Nanobody design against a ribonuclease P protein

The target is the ribonuclease P protein component from Muribaculaceae: MDYKLSKDEKLTSRTAIERLFDEGKSIMAFPLRAAYRLRPCGEHPVQFLISIPKKRIRKAVGRVTLRRRTREAYRLARRELLLPALEQHGIGVDIAFVYLDSTPVPYSVISEKMNHLLTRIAQEAAEQQLPDNKEESK

The starting nanobody, numbered sequentially along its chain: QVQLQESGGGLVQAGGSLRLSCKASGILFSKNVVTWYRQAPGKERELVALIDSDGGTNTVDSVKGRFTISRDNVQNTVYLEMNNLKPEDTAVYYCNAMILRTLEEYWGQGTQVTVSS

Predicted structure:
Amino acid sequence: MDYKLSKDEKLTSRTAIERLFDEGKSIMAFPLRAAYRLRPCGEHPVQFLISIPKKRIRKAVGRVTLRRRTREAYRLARRELLLPALEQHGIGVDIAFVYLDSTPVPYSVISEKMNHLLTRIAQEAAEQQLPDNKEESK
Amino acid sequence: QVQLQESGGGLVQAGGSLRLSCKASGILFSKNVVTWYRQAPGKERELVALIDSDGGTNTVDSVKGRFTISRDNVQNTVYLEMNNLKPEDTAVYYCNAMILRTLEEYWGQGTQVTVSS
């Protein structure tokens, strides 16, 4: 299984980010928060971003480390915990991960919480009907 | 303009209970992350509990089972129910709101909680 992240998986569209924060749902597996918005599966099943708030983690080295840990946890978990449900149901998702603690945590904690978040998003994708994702006759 | 106002602090004997309130204007708590912090004399400010926009909560291990965070969206108010208080819970308690889109944070003035033995 290919675990590499491509640049196309980064959520960069201003319009998509605005809709994510305006219309999205959230779940928390402290210290991580995921805002997410289910959408029709397009060219990219998942696009995501990671925010490590400067006012919570003041040192730049800490933010760089936490961003790397969070991205790695996502990278390793997405192929087994998230993508199958999205592909099976023709659903895509935009996700924003936000770090909520005021102190850094070890990778093992981030990995555990990321697995929890992705599992819950996958469960919702399997159960949800998108307002604009109507089944086609044929 | 965002303003946060804490209330409900005071002096209480060990084993007692207090309910802190944080009322907001200029921001909707239902759309943001709201966090209670505390700062004991001579110590750094520490996170105690938080509640997310969807109602999900977290409480740090040192107060888990004793403190509960909740939100009333109609009154735009977040609460910290503190039970079985201990002298080490003595601190100024601060309400904090994080605007999720911008990551801007706002602070209340704090309310003193003093737990006597």
């Amino acid at each position: 299984m290919d675990y590499k992240l491509s640049k196309d998986e980064k959520l960069t569209s201003r319009t998509a980010i605005e809709r994510l924060f305006d219309e999205g749902k959230s779940i928390m597996a402290f210290p991580l928060r995921a805002a997410y918005r289910l959408r029709p599966c397009g060219e990219h099943p998942v696009q995501f971003l990671i925010s490590i708030p400067k006012k919570r983690i003041r040192k730049a080295v800490g933010r760089v480390t936490l961003r790397r840990r969070t991205r790695e946890a996502y990278r390793l978990a997405r192929r087994e915990l998230l993508l199958p449900a999205l592909e099976q149901h023709g659903i895509g998702v935009d996700i924003a991960f936000v770090y909520l603690d005021s102190t850094p945590v070890p990778y093992s904690v981030i990995s555990e919480k990321m697995n929890h978040l992705l599992t819950r998003i996958a469960q919702e994708a399997a159960e949800q009907q998108l307002p604009d994702n109507k089944e086609e006759s044929k | 303009q965002v303003q946060l106002q804490e209330s409900g602090g005071g002096l209480v004997q060990a084993g007692g209970s207090l309910r802190l309130s944080c009322k907001a204007s200029g921001i909707l708590f239902s759309k943001n992350v709201v966090t209670w912090y505390r700062q004991a004399p001579g110590k750094e400010r520490e996170l105690v509990a938080l509640i997310d926009s969807d109602g999900g909560t977290n409480t740090v291990d040192s107060v888990k089972g004793r403190f509960t965070i909740s939100r009333d969206n109609v009154q735009n108010t977040v609460y910290l129910e503190m039970n079985n208080l201990k002298p080490e819970d003595t601190a100024v308690y601060y309400c904090n709101a994080m605007i999720l889109r911008t990551l801007e944070e706002y602070w209340g003035q704090g309310t003193q909680v003093t737990v006597s033995s």

Nothing here was measured, and all structures and outcomes are computed predictions.

Q: With the starting nanobody as the reference, what does R to N at position 101, in CDR3, do?

A: It is expected to give a weaker binder. Binder R101 forms a salt bridge with D22 on a target helix. The short, neutral asparagine rests against target F21 instead, which probably does not repay the lost charge pair.

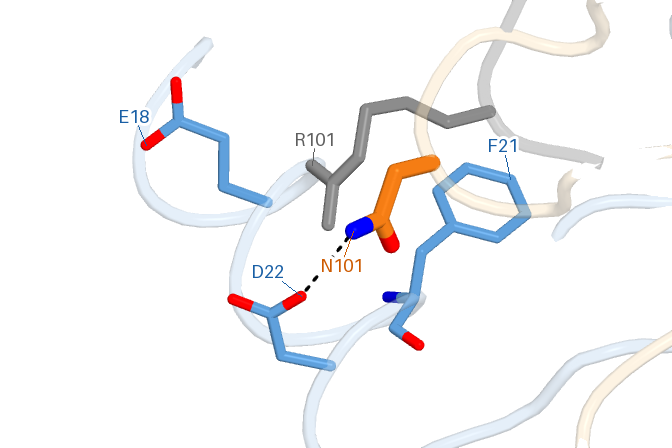
R to N at 101 near target E18, F21 and D22, with the old side chain gray, the new one orange and target residues blue. Dashes in these pictures mark polar contacts in a single prediction; a bond that most other predictions lack is treated as absent in the text.

Q: How does a design with N to S at position 96 and L to K at position 100, both in CDR3, fare?

A: It comes out behind in the prediction. Serine drops the hydrogen bond to target R56. Lysine keeps leucine's contact with target F21 and pairs with D22, but leaves R33. Contacts also shift in CDR2 and the framework, so neither mutation can be blamed alone.

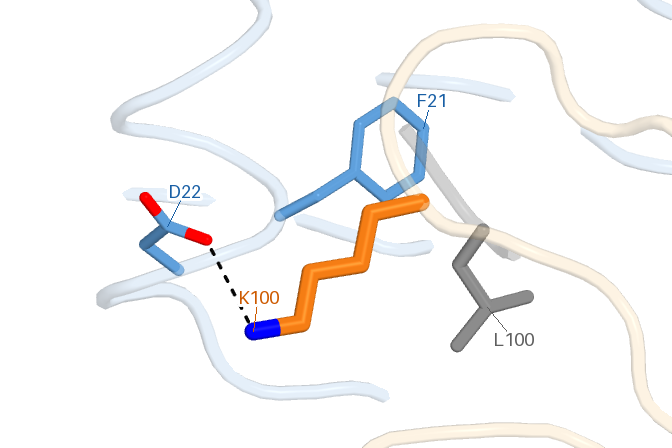
L to K at 100 near target F21 and D22, with the old binder laid onto the new pose.

Q: What about D to P at position 52, in CDR2?

A: The design ranks far worse. Binder D52 forms a salt bridge with target R33, whereas the proline variant cannot be placed reliably on the target. Besides removing the charge, proline restricts the backbone and may distort the loop.

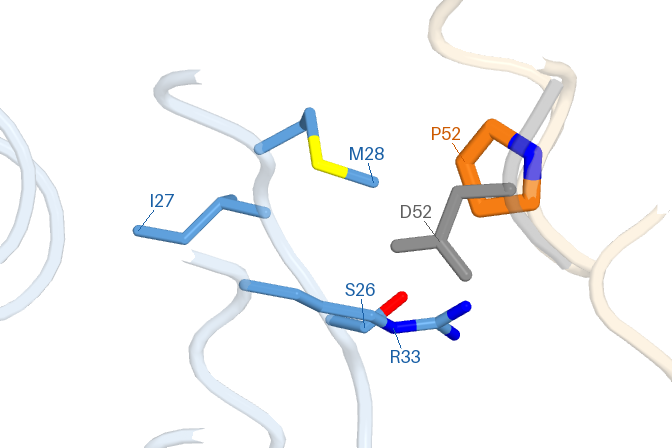
D to P at 52 near target S26, I27, M28 and R33.

Q: What follows from L to E at position 100 with E to Y at position 104, both in CDR3?

A: A much weaker binder is expected. In the reference, binder L100 lies against target F21 and R33, while binder E104 only grazes target K55. No dependable binding mode emerges for the variant. A carboxylate may suit the aromatic F21 poorly, though the tyrosine could contribute too.

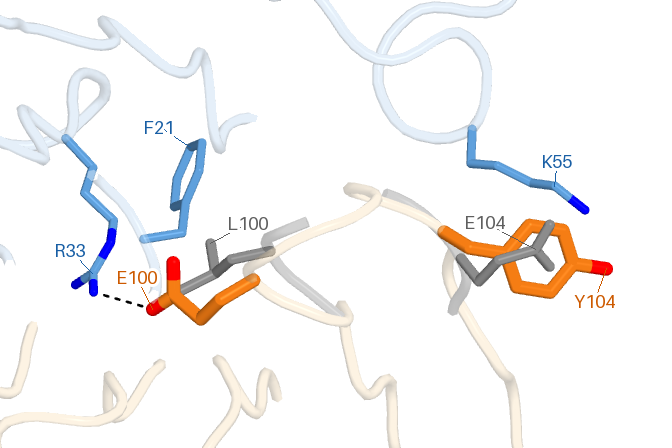
L to E at 100 and E to Y at 104 near target F21, R33 and K55.

Q: How does V to A at position 33, in CDR1, work alongside N to W at position 58, in CDR2?

A: The pair ranks worse. Tryptophan extends asparagine's contact with target F30 to M28 as well. Alanine loses valine's faint touch on target R33 and L100, and binder Y37 loses its hydrogen bond to target S102. The two mutations' effects cannot be separated here.

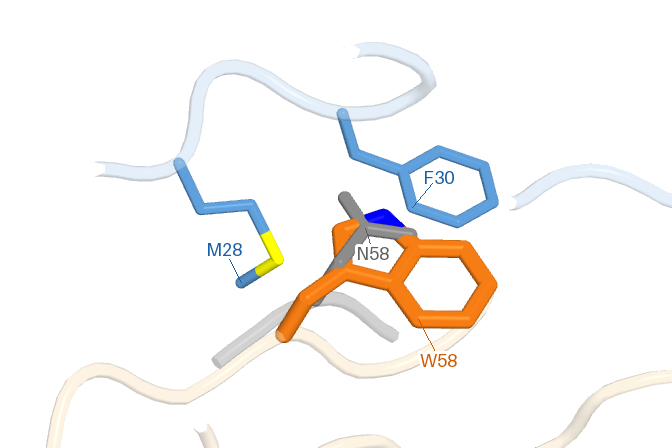
N to W at 58 near target M28 and F30.

Q: What happens with R to Y at position 101?

A: The prediction puts it behind the reference. Tyrosine lies against target E18 and F21 and hydrogen-bonds to E18, while binder Y37 gains a hydrogen bond to target R56. As with asparagine, however, the salt bridge to target D22 is gone, suggesting that positive charge matters here.

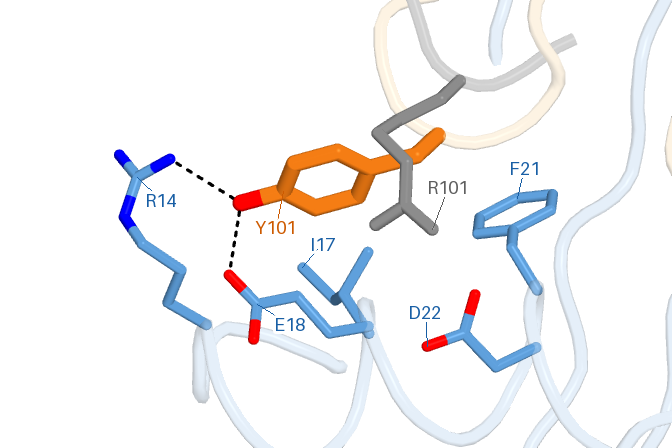
R to Y at 101 near target R14, I17, E18, F21 and D22.

Q: And L to A at position 100?

A: This is expected to be a far weaker binder. Alanine is too short to fill leucine's place against target F21 and R33, and the modelled complex becomes uncertain. As the only mutation, it points to a need for nonpolar bulk at this position.

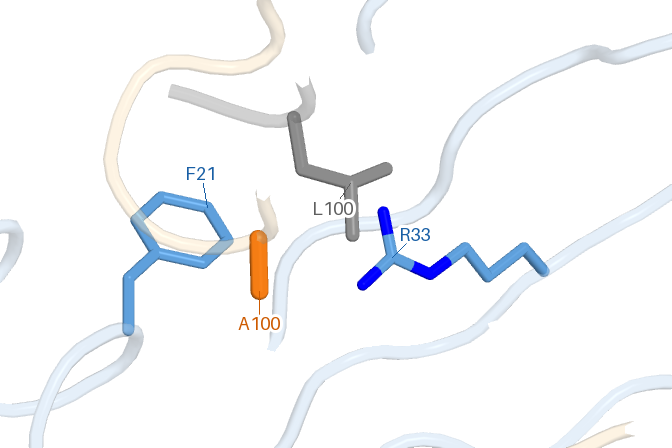
L to A at 100 near target F21 and R33.

Q: Where does N to I at position 58 leave the design?

A: It ranks worse. Isoleucine keeps the contact with target F30 and adds M28, but binder S53 loses its hydrogen bond to target S26. That loss may outweigh the extra nonpolar contact.

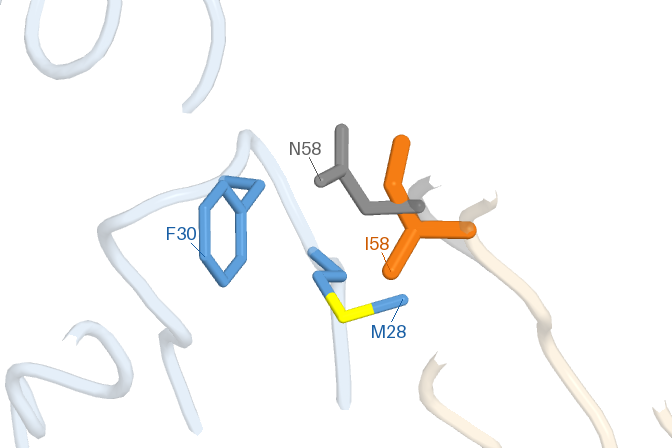
N to I at 58 near target M28 and F30.

Q: What comes of S to D at position 53 with G to S at position 56, both in CDR2?

A: The design comes out ahead in the prediction and becomes the reference. Aspartate keeps serine's hydrogen bond to target S26 and turns the one to target R33 into a salt bridge. Binder S56 settles against target M28, which glycine scarcely reached. Both plausibly help, despite the loss of the hydrogen bond from binder Y37 to target S102, but neither is tested alone.

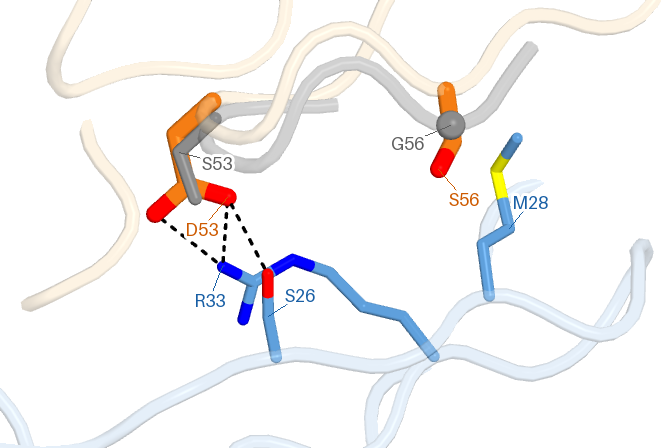
S to D at 53 and G to S at 56 near target S26, M28 and R33.

Q: What is the effect of T to S at position 35, in CDR1, with E to L at position 105, in CDR3?

A: The design ranks much worse. Both original residues hold target R56, T35 by a hydrogen bond and E105 by a salt bridge. Serine hardly reaches it, and leucine lies against target K55 and R56 without offsetting their charge. Binder L103 gains contact with target V98, but the lost polar bonds probably matter more.

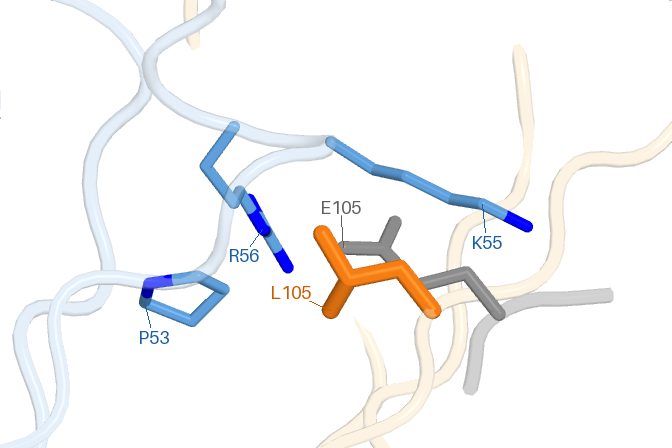
E to L at 105 near target P53, K55 and R56.

Q: How does N to E at position 96 compare?

A: It is expected to be a weaker binder, even though the hydrogen bond to target R56 becomes a salt bridge. The contacts do not explain this. Possibly a second carboxylate is unwelcome at an arginine already paired with binder E105.

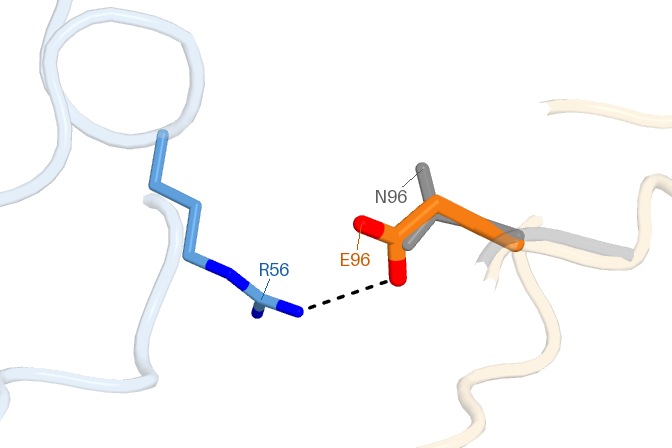
N to E at 96 near target R56.

Q: What does E to K at position 105 do?

A: It falls far behind in the prediction. Glutamate sits against target K55 and pairs with R56, while the lysine variant finds no convincing fit. Repulsion from these positive residues is a likely cause, and together with the leucine design this suggests that an acid belongs here.

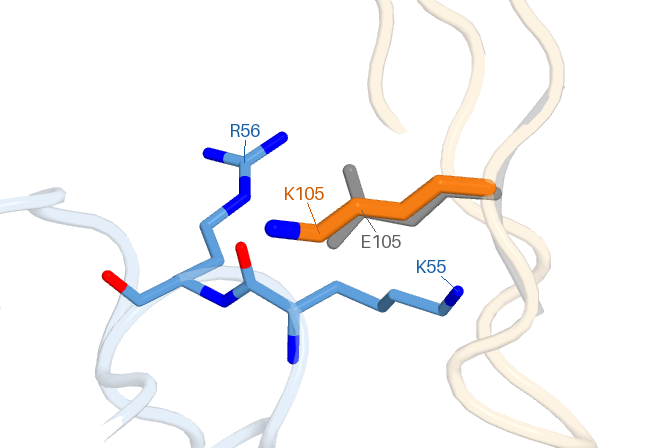
E to K at 105 near target K55 and R56, with the variant laid onto the earlier design's pose.

Q: What about N to W at position 58 alone, on the reference carrying D53 and S56?

A: A stronger binder is expected, and this becomes the reference. Like asparagine, tryptophan contacts target F30, but its broad ring may cover it better. Framework residue L47 of the binder also gains contact with target S102. The earlier tryptophan design had A33 and lacked D53 and S56, so either difference could account for its poorer rank.

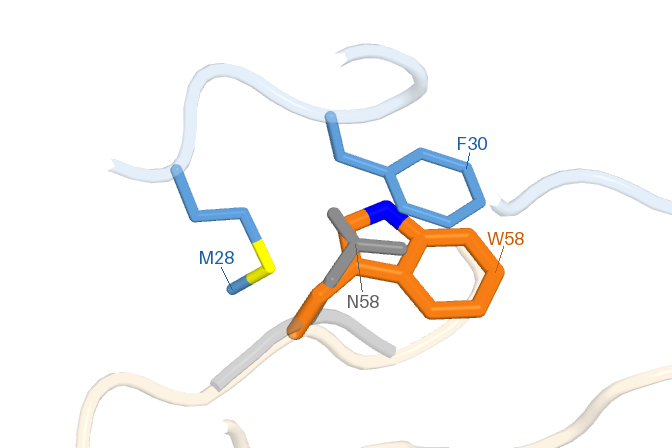
N to W at 58 near target M28 and F30.

Q: How does D to S at position 52 fare?

A: It ranks better and is carried forward as the reference. Serine gives up the salt bridge with target R33 and nestles against M28. Binder V33, D54 and M98 gain contacts with target L100, S26 and P53, respectively. With binder D53 already pairing with R33, the neighbouring acid may be redundant, and removing it may let the loop sit closer.

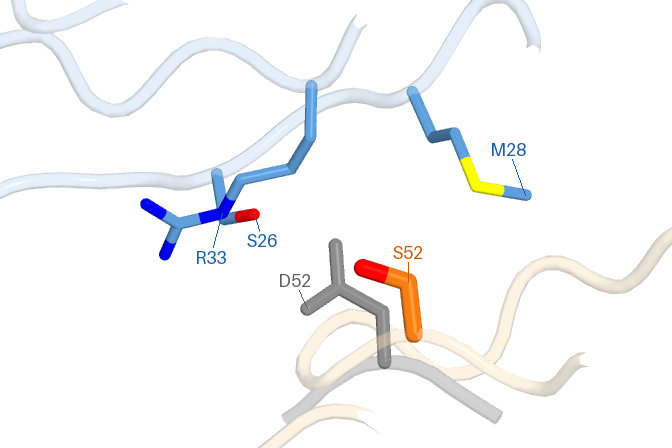
D to S at 52 near target S26, M28 and R33.

Q: What follows from S to Y at position 52?

A: The design is expected to be a much weaker binder. Serine fits against target M28, but with tyrosine the model settles on no trustworthy arrangement. The ring is probably too large for the space.

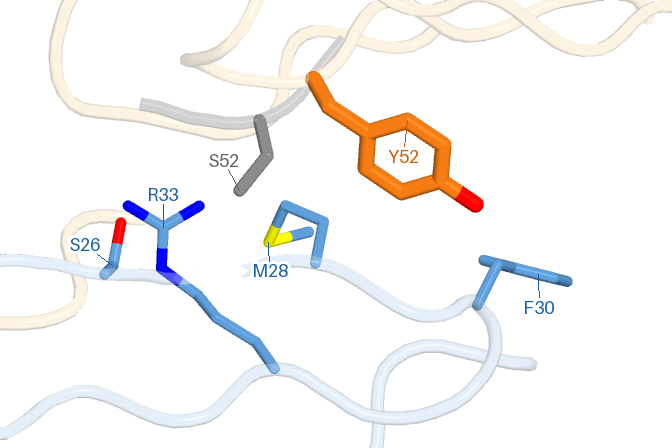
S to Y at 52 near target S26, M28, F30 and R33.

Q: And S to D at position 52 with T to S at position 57, also in CDR2?

A: This comes out behind in the prediction. Aspartate restores the salt bridge with target R33, but binder D54 and M98 lose their contacts with target S26 and P53. Either residue at 57 only brushes target M28. The result fits the earlier preference for serine at 52, although the second mutation may play a part.

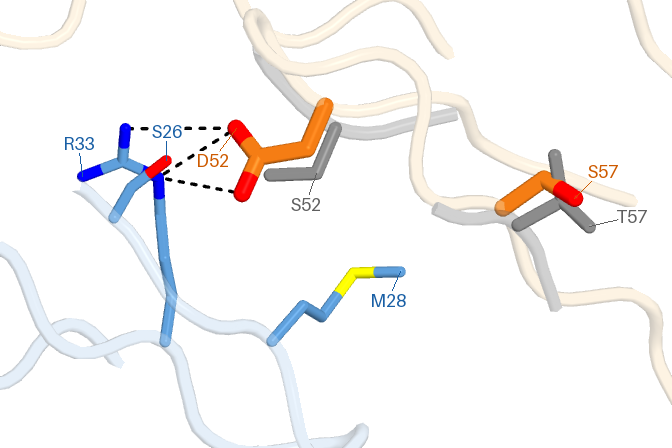
S to D at 52 and T to S at 57 near target S26, M28 and R33.

The best design overall carries D to S at position 52, S to D at position 53, G to S at position 56 and N to W at position 58. It ranks far better than the start, and its interface is predicted with confidence.

Its sequence: QVQLQESGGGLVQAGGSLRLSCKASGILFSKNVVTWYRQAPGKERELVALISDDGSTWTVDSVKGRFTISRDNVQNTVYLEMNNLKPEDTAVYYCNAMILRTLEEYWGQGTQVTVSS

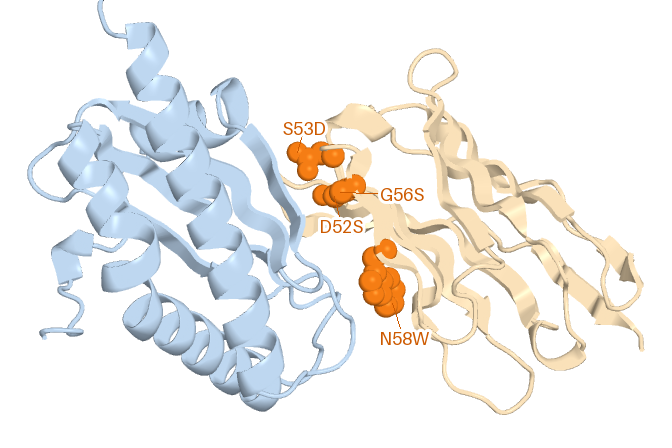
The final complex, with the target pale blue, the binder pale orange and side chains that differ from the start as orange spheres.

The predictions favor a binder that matches this target's charges and covers its nonpolar patches. Around target K55 and R56, they favor an acid at binder position 105, with the neutral hydrogen-bonding residues T35 and N96. Target D22 is best met by a positive side chain at binder position 101, and target R33 by an acid at 53 and a bulky nonpolar leucine at 100. Along target M28 and F30, the favored binder keeps L47 and L50, with small serines at 52 and 56 and, in that setting, tryptophan at 58.

The predictions disfavor proline or a large ring at binder position 52, isoleucine at 58, alanine at 100, neutral residues at 101 and a positive charge at 105. An extra salt bridge does not always help: glutamate at 96 ranks worse, as does aspartate at 52 once D53 is present, and both face a target arginine that already has a partner.